The site on UPF0342 protein SSU05_1260, from Streptococcus suis, posed a problem of mixed chemistry. Its helices and a short connecting loop displayed hydrophobic side chains among many glutamines, so a binder had to cover greasy patches without stranding the polar groups beside them. The binder was a nanobody. Every structure and outcome here came from computation, and no binding was measured.

Target sequence: MSTNIYDIANELERAIRNLPEYKAVEAVKVSVEGNSEAKEILESYISFQKEIQSKLQAGEIPTEADQKKMLDFNKKVQGNPLLTEYFSKQQQLGTYVADLERIIFKPLNELL

Starting nanobody: QVQLVESGGGVVQPGRSLRLSCAASGFGSITLFTGWYRQAPGKQRELVASIIDAGDKIYYADSVKGRFTISRDNSKNTMYLQMNSLKPEDTAVYYCAKLVLPGFQLLDFVWGQGTQVTVSS

A model of the two together, with the target as the first chain:
């Protein structure tokens, strides 16, 4: 009879894992992990992204060196077909998740 | 993905005011940093004013403190630079910039095309 909202949330999490968009990201991620050049670029980028966010939380303004490094990573990704596909599939998954977020937040937005 | 378009530049006399606008387009992006930069002829581009979104930390260059105010209107996805008491030394091309994280994509430092501000007697 009663609905447990956390059980529904767990069902949604499992449903997300079964999305074709989610599985597409998984498949490309395996290919990236199997390619040493792509893997190294991705790992370096993730580390850099964490560094930048930590600096911002500490009140540090992005430097010219940070900007150049972002440009360099973007060039490396654009020059790597596997990483280009990886981020393209991530974008497609992100679009689907954004639709889910809109649905979930609609009742909260109506209370504003 | 994110595009920035500046407006509000022009030719004004010293002591006058201008308000620059920077309209942002692009869906699904999280803004981490917003800044106004300027570049005078023959000089390096310099940061004039900025906001770090974490903690709403605002910065002004010493040369503009007390005269310029950075602000934003999230309902219009627009940021502003109010420039009061303009001096000939403020003559430059003004650029807005954002550090964004669009969806599940790369961190991106995005620049507008720039708007000319000329302060002359």
């Amino acid at each position: 009879m009663s609905t447990n909202i956390y059980d529904i949330a767990n069902e949604l999490e499992r449903a997300i894992r079964n999305l074709p968009e989610y599985k597409a990201v998984e498949a490309v991620k395996v290919s990236v992990e199997g390619n040493s050049e792509a893997k190294e670029i991705l790992e370096s980028y993730i580390s850099f992204q964490k560094e930048i966010q930590s600096k911002l939380q500490a009140g540090e303004i992005p430097t010219e060196a940070d900007q150049k490094k972002m440009l360099d990573f973007n060039k490396k990704v654009q020059g790597n077909p596997l990483l280009t596909e990886y981020f393209s599939k991530q974008q497609q998954l992100g679009t689907y998740v954004a639709d889910l977020e809109r649905i979930i937040f609609k009742p909260l937005n109506e209370l504003l | 993905q994110v595009q920035l378009v500046e407006s509000g530049g022009g030719v004004v006399q010293p002591g006058r005011s201008l308000r620059l606008s920077c309209a942002a387009s692009g869906f699904g992006s999280i803004t981490l940093f917003t800044g106004w930069y300027r570049q005078a002829p023959g000089k390096q581009r310099e940061l004039v004013a900025s906001i770090i979104d974490a903690g709403d930390k605002i910065y002004y260059a010493d040369s503009v403190k007390g005269r310029f105010t950075i602000s934003r209107d999230n309902s219009k996805n627009t940021m502003y630079l109010q420039m009061n008491s303009l001096k000939p030394e403020d003559t430059a091309v003004y650029y807005c910039a954002k550090l964004v994280l669009p969806g599940f994509q790369l961190l991106d430092f995005v620049w507008g095309q720039g708007t000319q501000v000329t302060v002359s007697s």

Residues are numbered sequentially along each chain, without an antibody numbering scheme. In the starting model, the nanobody's first two binding loops, CDR1 and CDR2, gathered around the target segment from L56 to P62. The third, CDR3, lay across the helices bearing target Y45, M70 and F87. In each round a script edited the incumbent, the best design so far, and the edits were carried forward only if the result replaced it.

## Round 1: I52E

The edit I52E put an acid in CDR2, where the isoleucine had rested against target L56, G59 and I61. The variant was far inferior by the score and was discarded. No reliable pose emerged, so new contacts could not be assigned. A carboxylate probably cost too much to strip of water against this nonpolar patch.

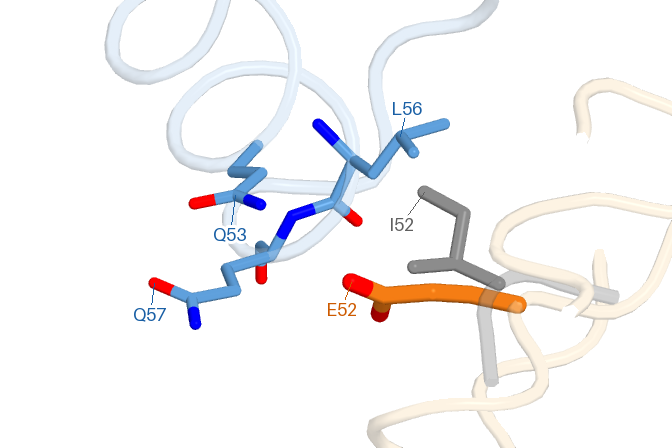
The I52E edit near target Q53, L56 and Q57, with the old binder overlaid on the new pose, the old side chain gray, the new one orange and target residues blue. Throughout, dashed lines are the polar contacts of just the one model drawn; the description keeps to bonds found in a majority of the models.

## Round 2: L99Y, D108H, F109N

Three CDR3 edits came together: L99Y, D108H and F109N. L99 had touched target M70, D108 had grazed target N74, and F109 had covered target P62 and Q67. The set was expected to hurt greatly and was dropped. The binder's placement became uncertain. Loss of the phenyl ring or crowding by tyrosine could have been responsible, but neither was isolated.

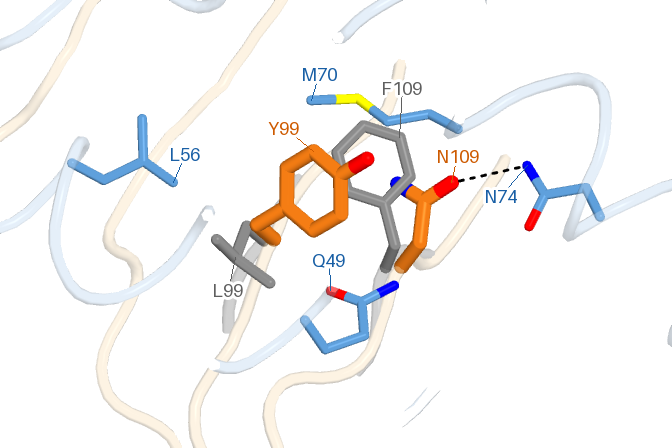
L99Y and F109N with target Q49, L56, M70 and N74, the old binder overlaid on the new pose.

## Round 3: I52H

With I52H, histidine replaced the binder isoleucine that lay on target L56, G59 and I61. By the score this was far inferior, and the starting design remained. The model offered no trustworthy pose. Since histidine is largely neutral, charge alone seemed an insufficient explanation at this position: the patch appeared to prefer an aliphatic side chain to either polar replacement.

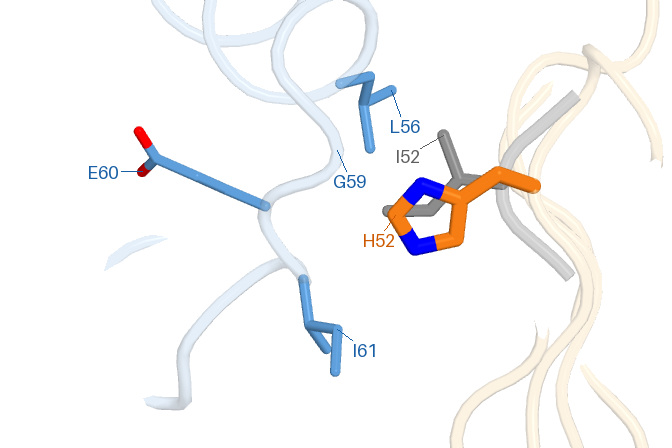
I52H beside target L56, G59, E60 and I61.

## Round 4: A54K

The edit A54K lengthened a CDR2 residue whose methyl group had met target Q57. It was expected to hurt and was not kept. The lysine only brushed Q57. Binder Y37 gained a hydrogen bond to target Q67, but binder L47, K57 and L106 lost contact with target I61, G59 and V77, respectively. A long, charged chain may have unsettled the seating of the whole nanobody.

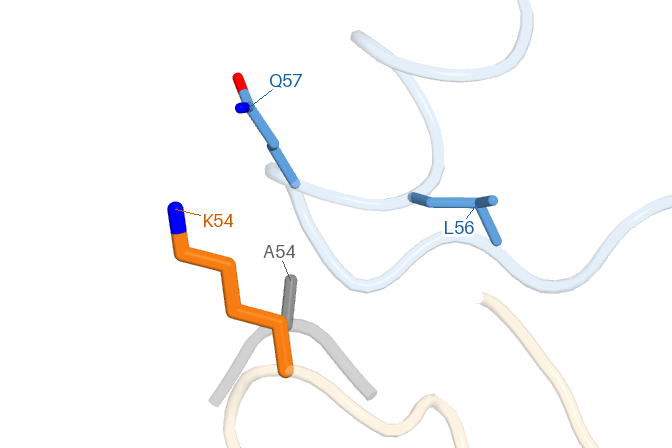
A54K beside target L56 and Q57.

## Round 5: F104G

In CDR3, F104G removed a ring that had leaned on target Q90 and G94. The result was slightly superior by the score and became the incumbent. Glycine made only glancing contact with target F87 and Q90, and binder A54 slipped off target Q57. These contacts did not explain the gain, although glycine's backbone freedom may have relaxed the loop.

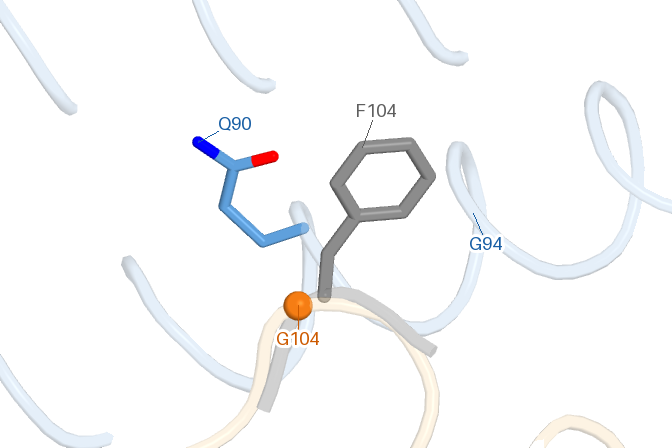
F104G with target Q90 and G94.

## Round 6: L32Y, L107D, F109L

This round combined L32Y, L107D and F109L. L32 had touched target L56, and F109 target P62 and Q67. L107 had nestled among target Q49, I52 and M70, its backbone hydrogen-bonded to target Y45. The edits were expected to hurt severely and were rejected. No pose could be trusted. Aspartate in a largely nonpolar niche was a plausible cause, though the other edits may have contributed.

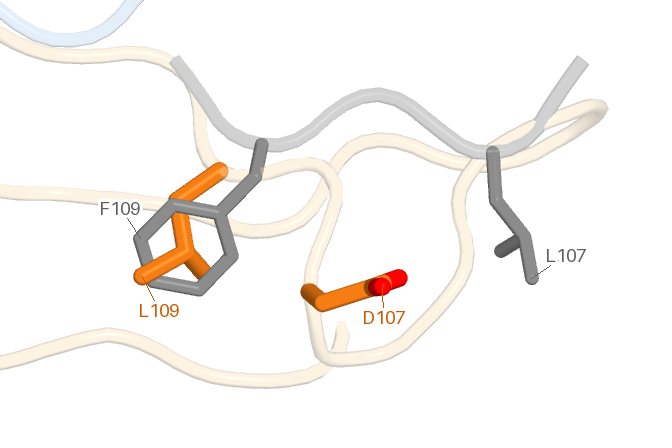
The binder edits L107D and F109L.

## Round 7: T34S, D53T, K57R

The edits T34S and D53T altered residues with no lasting target contact, while K57R replaced a lysine that lay on target G59 and hydrogen-bonded to the backbone of target Q57. The variant was about level by the score, so the incumbent stayed. Arginine kept both contacts and also bonded to the backbone of target A58. Exposed hydrogen bonds compete with water, which may explain why the addition brought no evident gain.

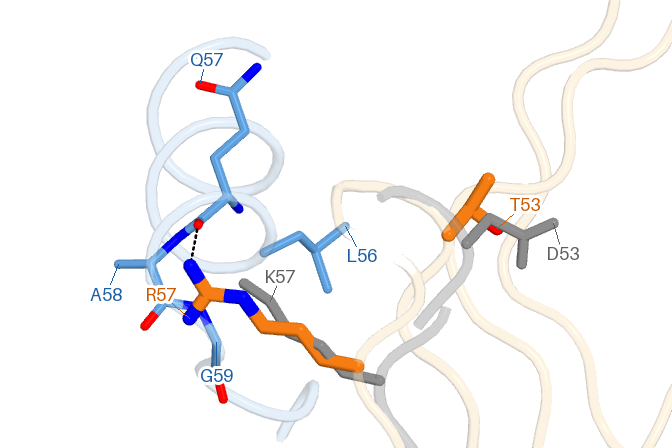
K57R and D53T near target L56, Q57, A58 and G59.

## Round 8: F33E, I52K, K57Y

The edits F33E, I52K and K57Y all faced the region of the target loop. F33 had covered target I61 and P62, binder I52 had met target L56 and G59, and K57 had reached target Q57 and G59. Far inferior by the score, the variant was set aside. It had no dependable pose. Two hydrophobic residues had become charged, and the result agreed with the earlier sensitivity of binder position 52 without singling it out.

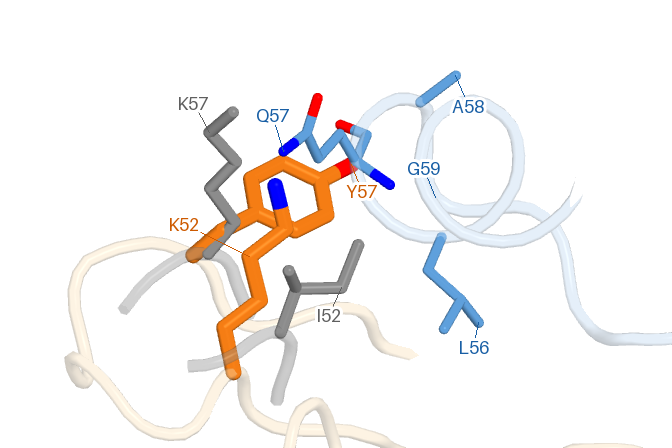
I52K and K57Y with target L56, Q57, A58 and G59, the old binder overlaid on the new pose.

## Round 9: L32S, K57T, L107N

Small polar residues arrived through L32S, K57T and L107N. The old side chains had touched, in turn, target L56, target Q57 and G59, and the niche formed by target Q49, I52 and M70. The combination was expected to hurt greatly, and the incumbent held. The model could not place the binder with confidence, perhaps because two leucines' worth of nonpolar surface had gone.

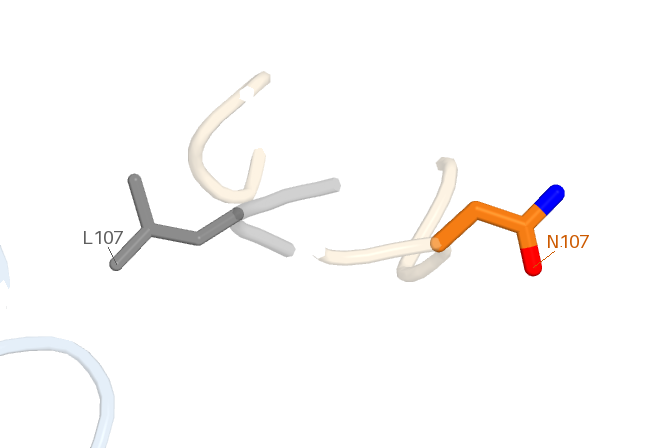
The binder edit L107N.

## Round 10: L101T

The edit L101T shortened a CDR3 leucine that had only skimmed target Y45, Q49 and Q53. It was expected to make little difference and was not adopted. Threonine still grazed Q49, while binder Q105 changed hydrogen-bond partners and binder L106 lost some packing. The leucine had apparently buried too little surface to be missed.

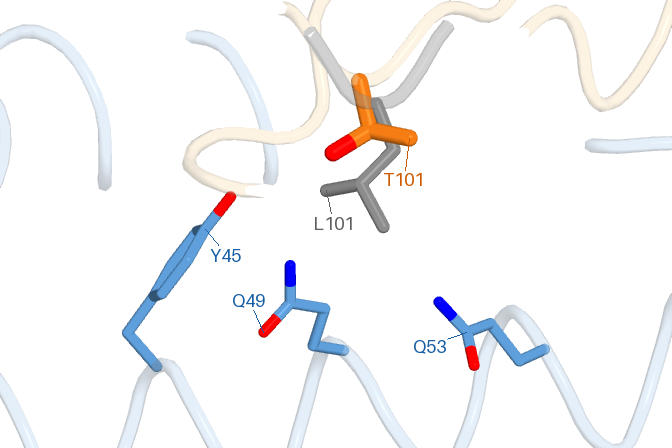
L101T near target Y45, Q49 and Q53.

## Round 11: K57R, G103P, Q105G

K57R returned, now with G103P and Q105G. K57 had contacted target Q57 and G59, and G103 had scarcely reached target Q90 and Q91. Q105 had hydrogen-bonded to target Q91 and, through its backbone, to target Y45. The variant was far superior by the score, and all three edits entered the incumbent.

Proline now sat against target G94 and A98, glycine lightly touched target Y45 and F87, and arginine added its bond to the backbone of target A58. Because K57R had been part of a neutral set in round 7, the CDR3 pair was the likelier source of the gain. Glycine and alanine leave a helix face open to close approach, which could suit a proline ring, and the new Pro-Gly-Gly stretch may have turned more easily. The separate contributions remained unknown.

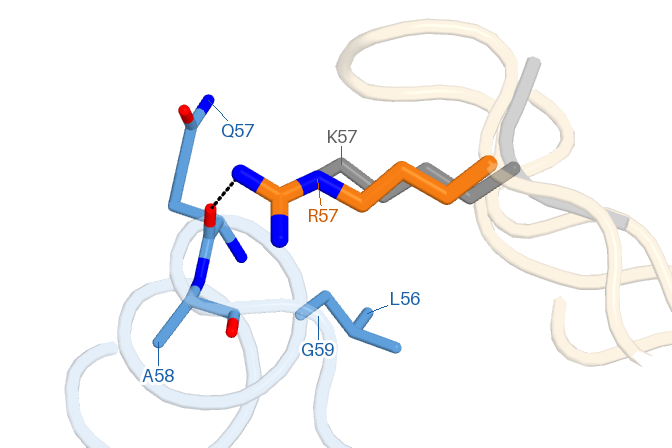
K57R beside target L56, Q57, A58 and G59.

## Round 12: D108E

The edit D108E lengthened a CDR3 acid that had no persistent target contact. The score was essentially unchanged, and the incumbent kept aspartate. Glutamate found no partner either, despite small contact shifts elsewhere. Both side chains probably faced solvent.

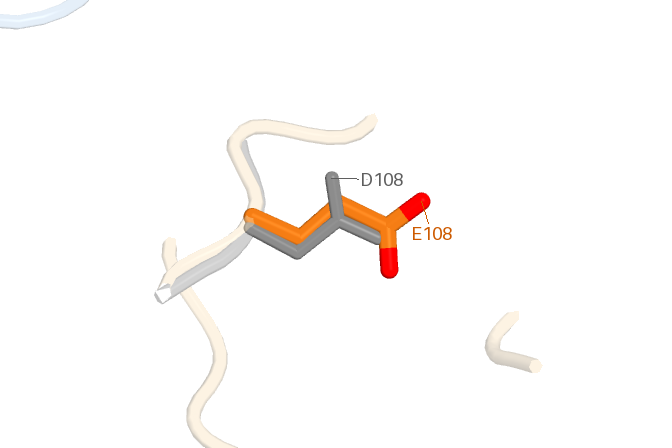
The binder edit D108E.

## Round 13: F33V, P103S, L106Y

Next came F33V, P103S and L106Y. F33 had lain over target I61 and P62, P103 against target G94 and A98, and L106 among target Y45, N74, V77 and F87. Together the edits were expected to hurt greatly, and none was retained.

Valine touched target L56 in place of I61 and P62. Serine bonded to the backbone of target G94 but lost A98, and tyrosine kept the leucine's partners while bonding to target Q78. The new hydrogen bonds seemingly failed to repay the lost nonpolar packing, although no single edit could be blamed.

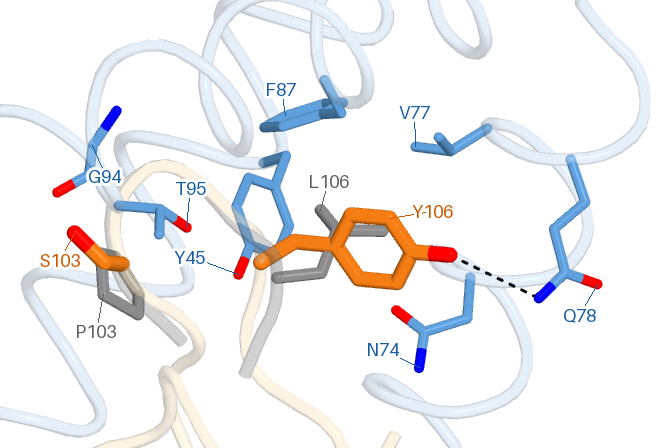
L106Y and P103S with target Y45, N74, V77, Q78, F87, G94 and T95.

## Round 14: G28N, I30T, A54V

The edits G28N and I30T changed CDR1 residues lacking stable target contact, and A54V enlarged the alanine beside target Q57. Slightly superior by the score, this variant took over as incumbent. Valine reached target L56 as well as Q57, while N28 and T30 remained unengaged. A compact hydrophobic branch may have fitted where lysine had not, though an indirect effect of the CDR1 edits could not be excluded.

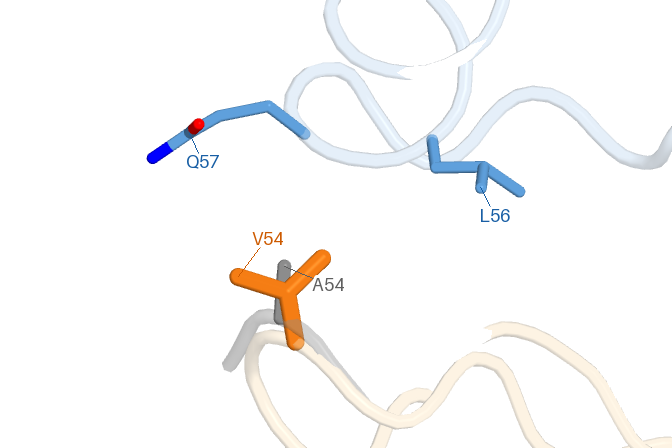
A54V beside target L56 and Q57.

## Round 15: F33W

The edit F33W enlarged the binder ring covering target I61 and P62. It was expected neither to help nor to hurt, so phenylalanine stayed. Tryptophan preserved both contacts and extended to target L56. The site appeared to accept either aromatic residue without rewarding the extra area.

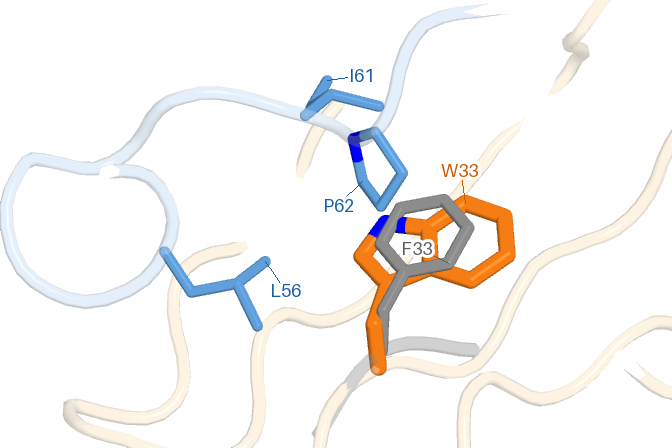
F33W with target L56, I61 and P62.

## Round 16: S50I, L99W, L107Q

This round introduced S50I, L99W and L107Q. S50 had hardly touched target I61, L99 had met target M70, and L107 had filled the niche of target Q49, I52 and M70. The design was far inferior by the score and was dropped.

Isoleucine settled on target I61, which binder F33 lost, and tryptophan spread over target F48, I52, P62, Q67 and M70. Glutamine gained a backbone bond to target N74 but gave up target I52 and M70. Bulk may have displaced useful neighbors, or an amide may have suited the niche poorly.

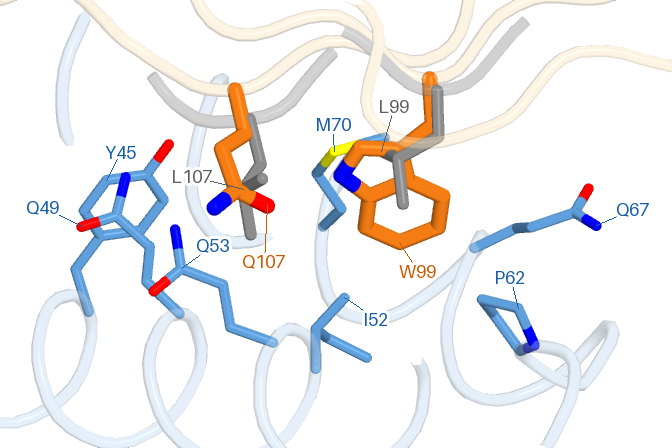
L107Q and L99W among target Y45, Q49, I52, Q53, P62, Q67 and M70.

## Round 17: L101T, P103L, L107I

The edits L101T, P103L and L107I all fell in CDR3. L101 had by now settled on target Q49, P103 on target G94, and L107 on target Q49, I52 and M70. The set was expected to hurt, and the incumbent stood.

Threonine only skimmed Q49, and the new leucine still met G94. Isoleucine lay against target Y45 and I52 but lost Q49 and M70. As L101T alone had been neutral in an earlier incumbent, the loss of proline's rigidity or the altered branching at position 107 seemed the likelier cause.

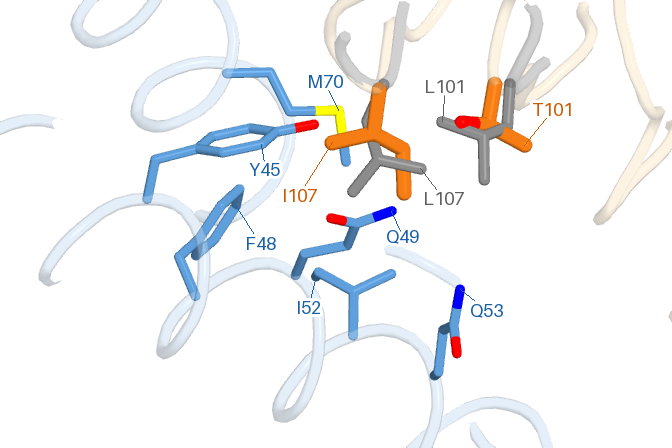
L107I and L101T with target Y45, F48, Q49, I52, Q53 and M70.

## Round 18: L107Y

The single edit L107Y placed a ring where leucine had contacted target Q49, I52 and M70. The two designs were comparable by the score, and leucine was retained. Tyrosine kept those partners and the backbone bond to target Y45, adding packing on Y45 and hydrogen bonds to target N74 and the Q49 backbone. The niche seemed to tolerate a larger residue that still spanned it.

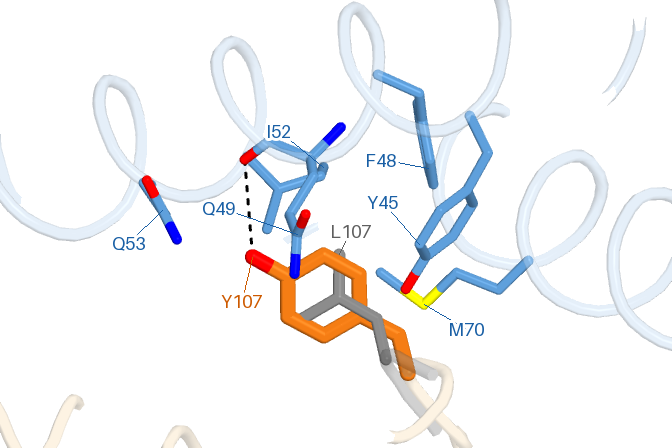
L107Y among target Y45, F48, Q49, I52, Q53 and M70.

## Round 19: D108Q

The edit D108Q removed the charge from a binder residue in faint contact with target N74. No appreciable effect was expected, and the incumbent was unchanged. Glutamine made no lasting contact, again suggesting that this side chain contributed little to recognition.

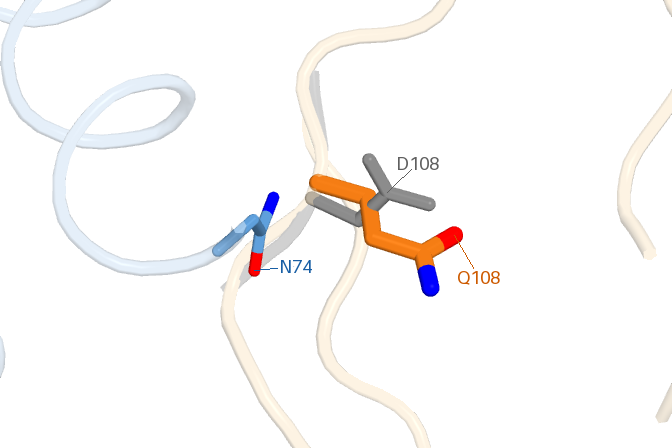
D108Q near target N74.

## The final design

The best design overall was the incumbent from round 14, far superior to the start by the score and with a confidently predicted interface. It carried G28N, I30T, A54V, K57R, G103P, F104G and Q105G.

Final nanobody: QVQLVESGGGVVQPGRSLRLSCAASGFNSTTLFTGWYRQAPGKQRELVASIIDVGDRIYYADSVKGRFTISRDNSKNTMYLQMNSLKPEDTAVYYCAKLVLPPGGLLDFVWGQGTQVTVSS

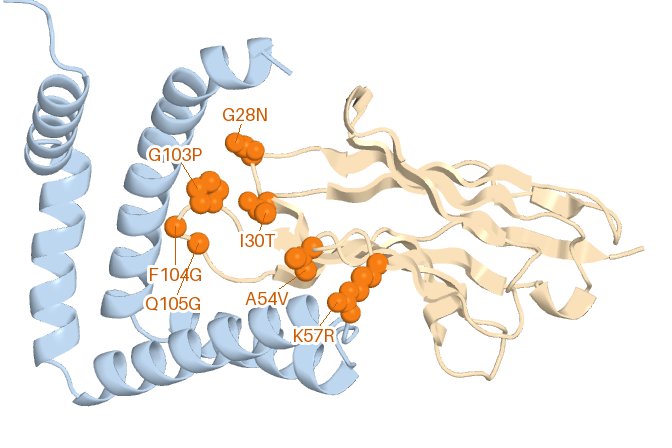
The whole final complex, with the target pale blue, the binder pale orange and side chains that differ from the start as orange spheres.

The predictions favored two mainly hydrophobic contact regions. Around target L56 to P62, these were supplied by binder L32, an aromatic residue at 33, isoleucine at 52 and a small nonpolar residue at 54, supported by L47 and Y59. Either lysine or arginine at binder position 57 could reach the target backbone. On the helices, binder L99, L106, L107 and F109 carried the packing, with tyrosine an acceptable alternative at 107. Near target G94, the favored CDR3 tip was Pro-Gly-Gly at positions 103 to 105, whereas binder positions 101 and 108 tolerated the single edits tried.

The clearest things to avoid were polar or charged residues at binder position 52 and lysine at 54. Aspartate, asparagine or glutamine at 107, larger rings at 99 and loss of the ring at 33 or 109 were also disfavored, though only in combination with other edits. Extra hydrogen bonds or bulk did not reliably improve predicted binding, which was best when the nonpolar patches stayed covered by side chains of matching size.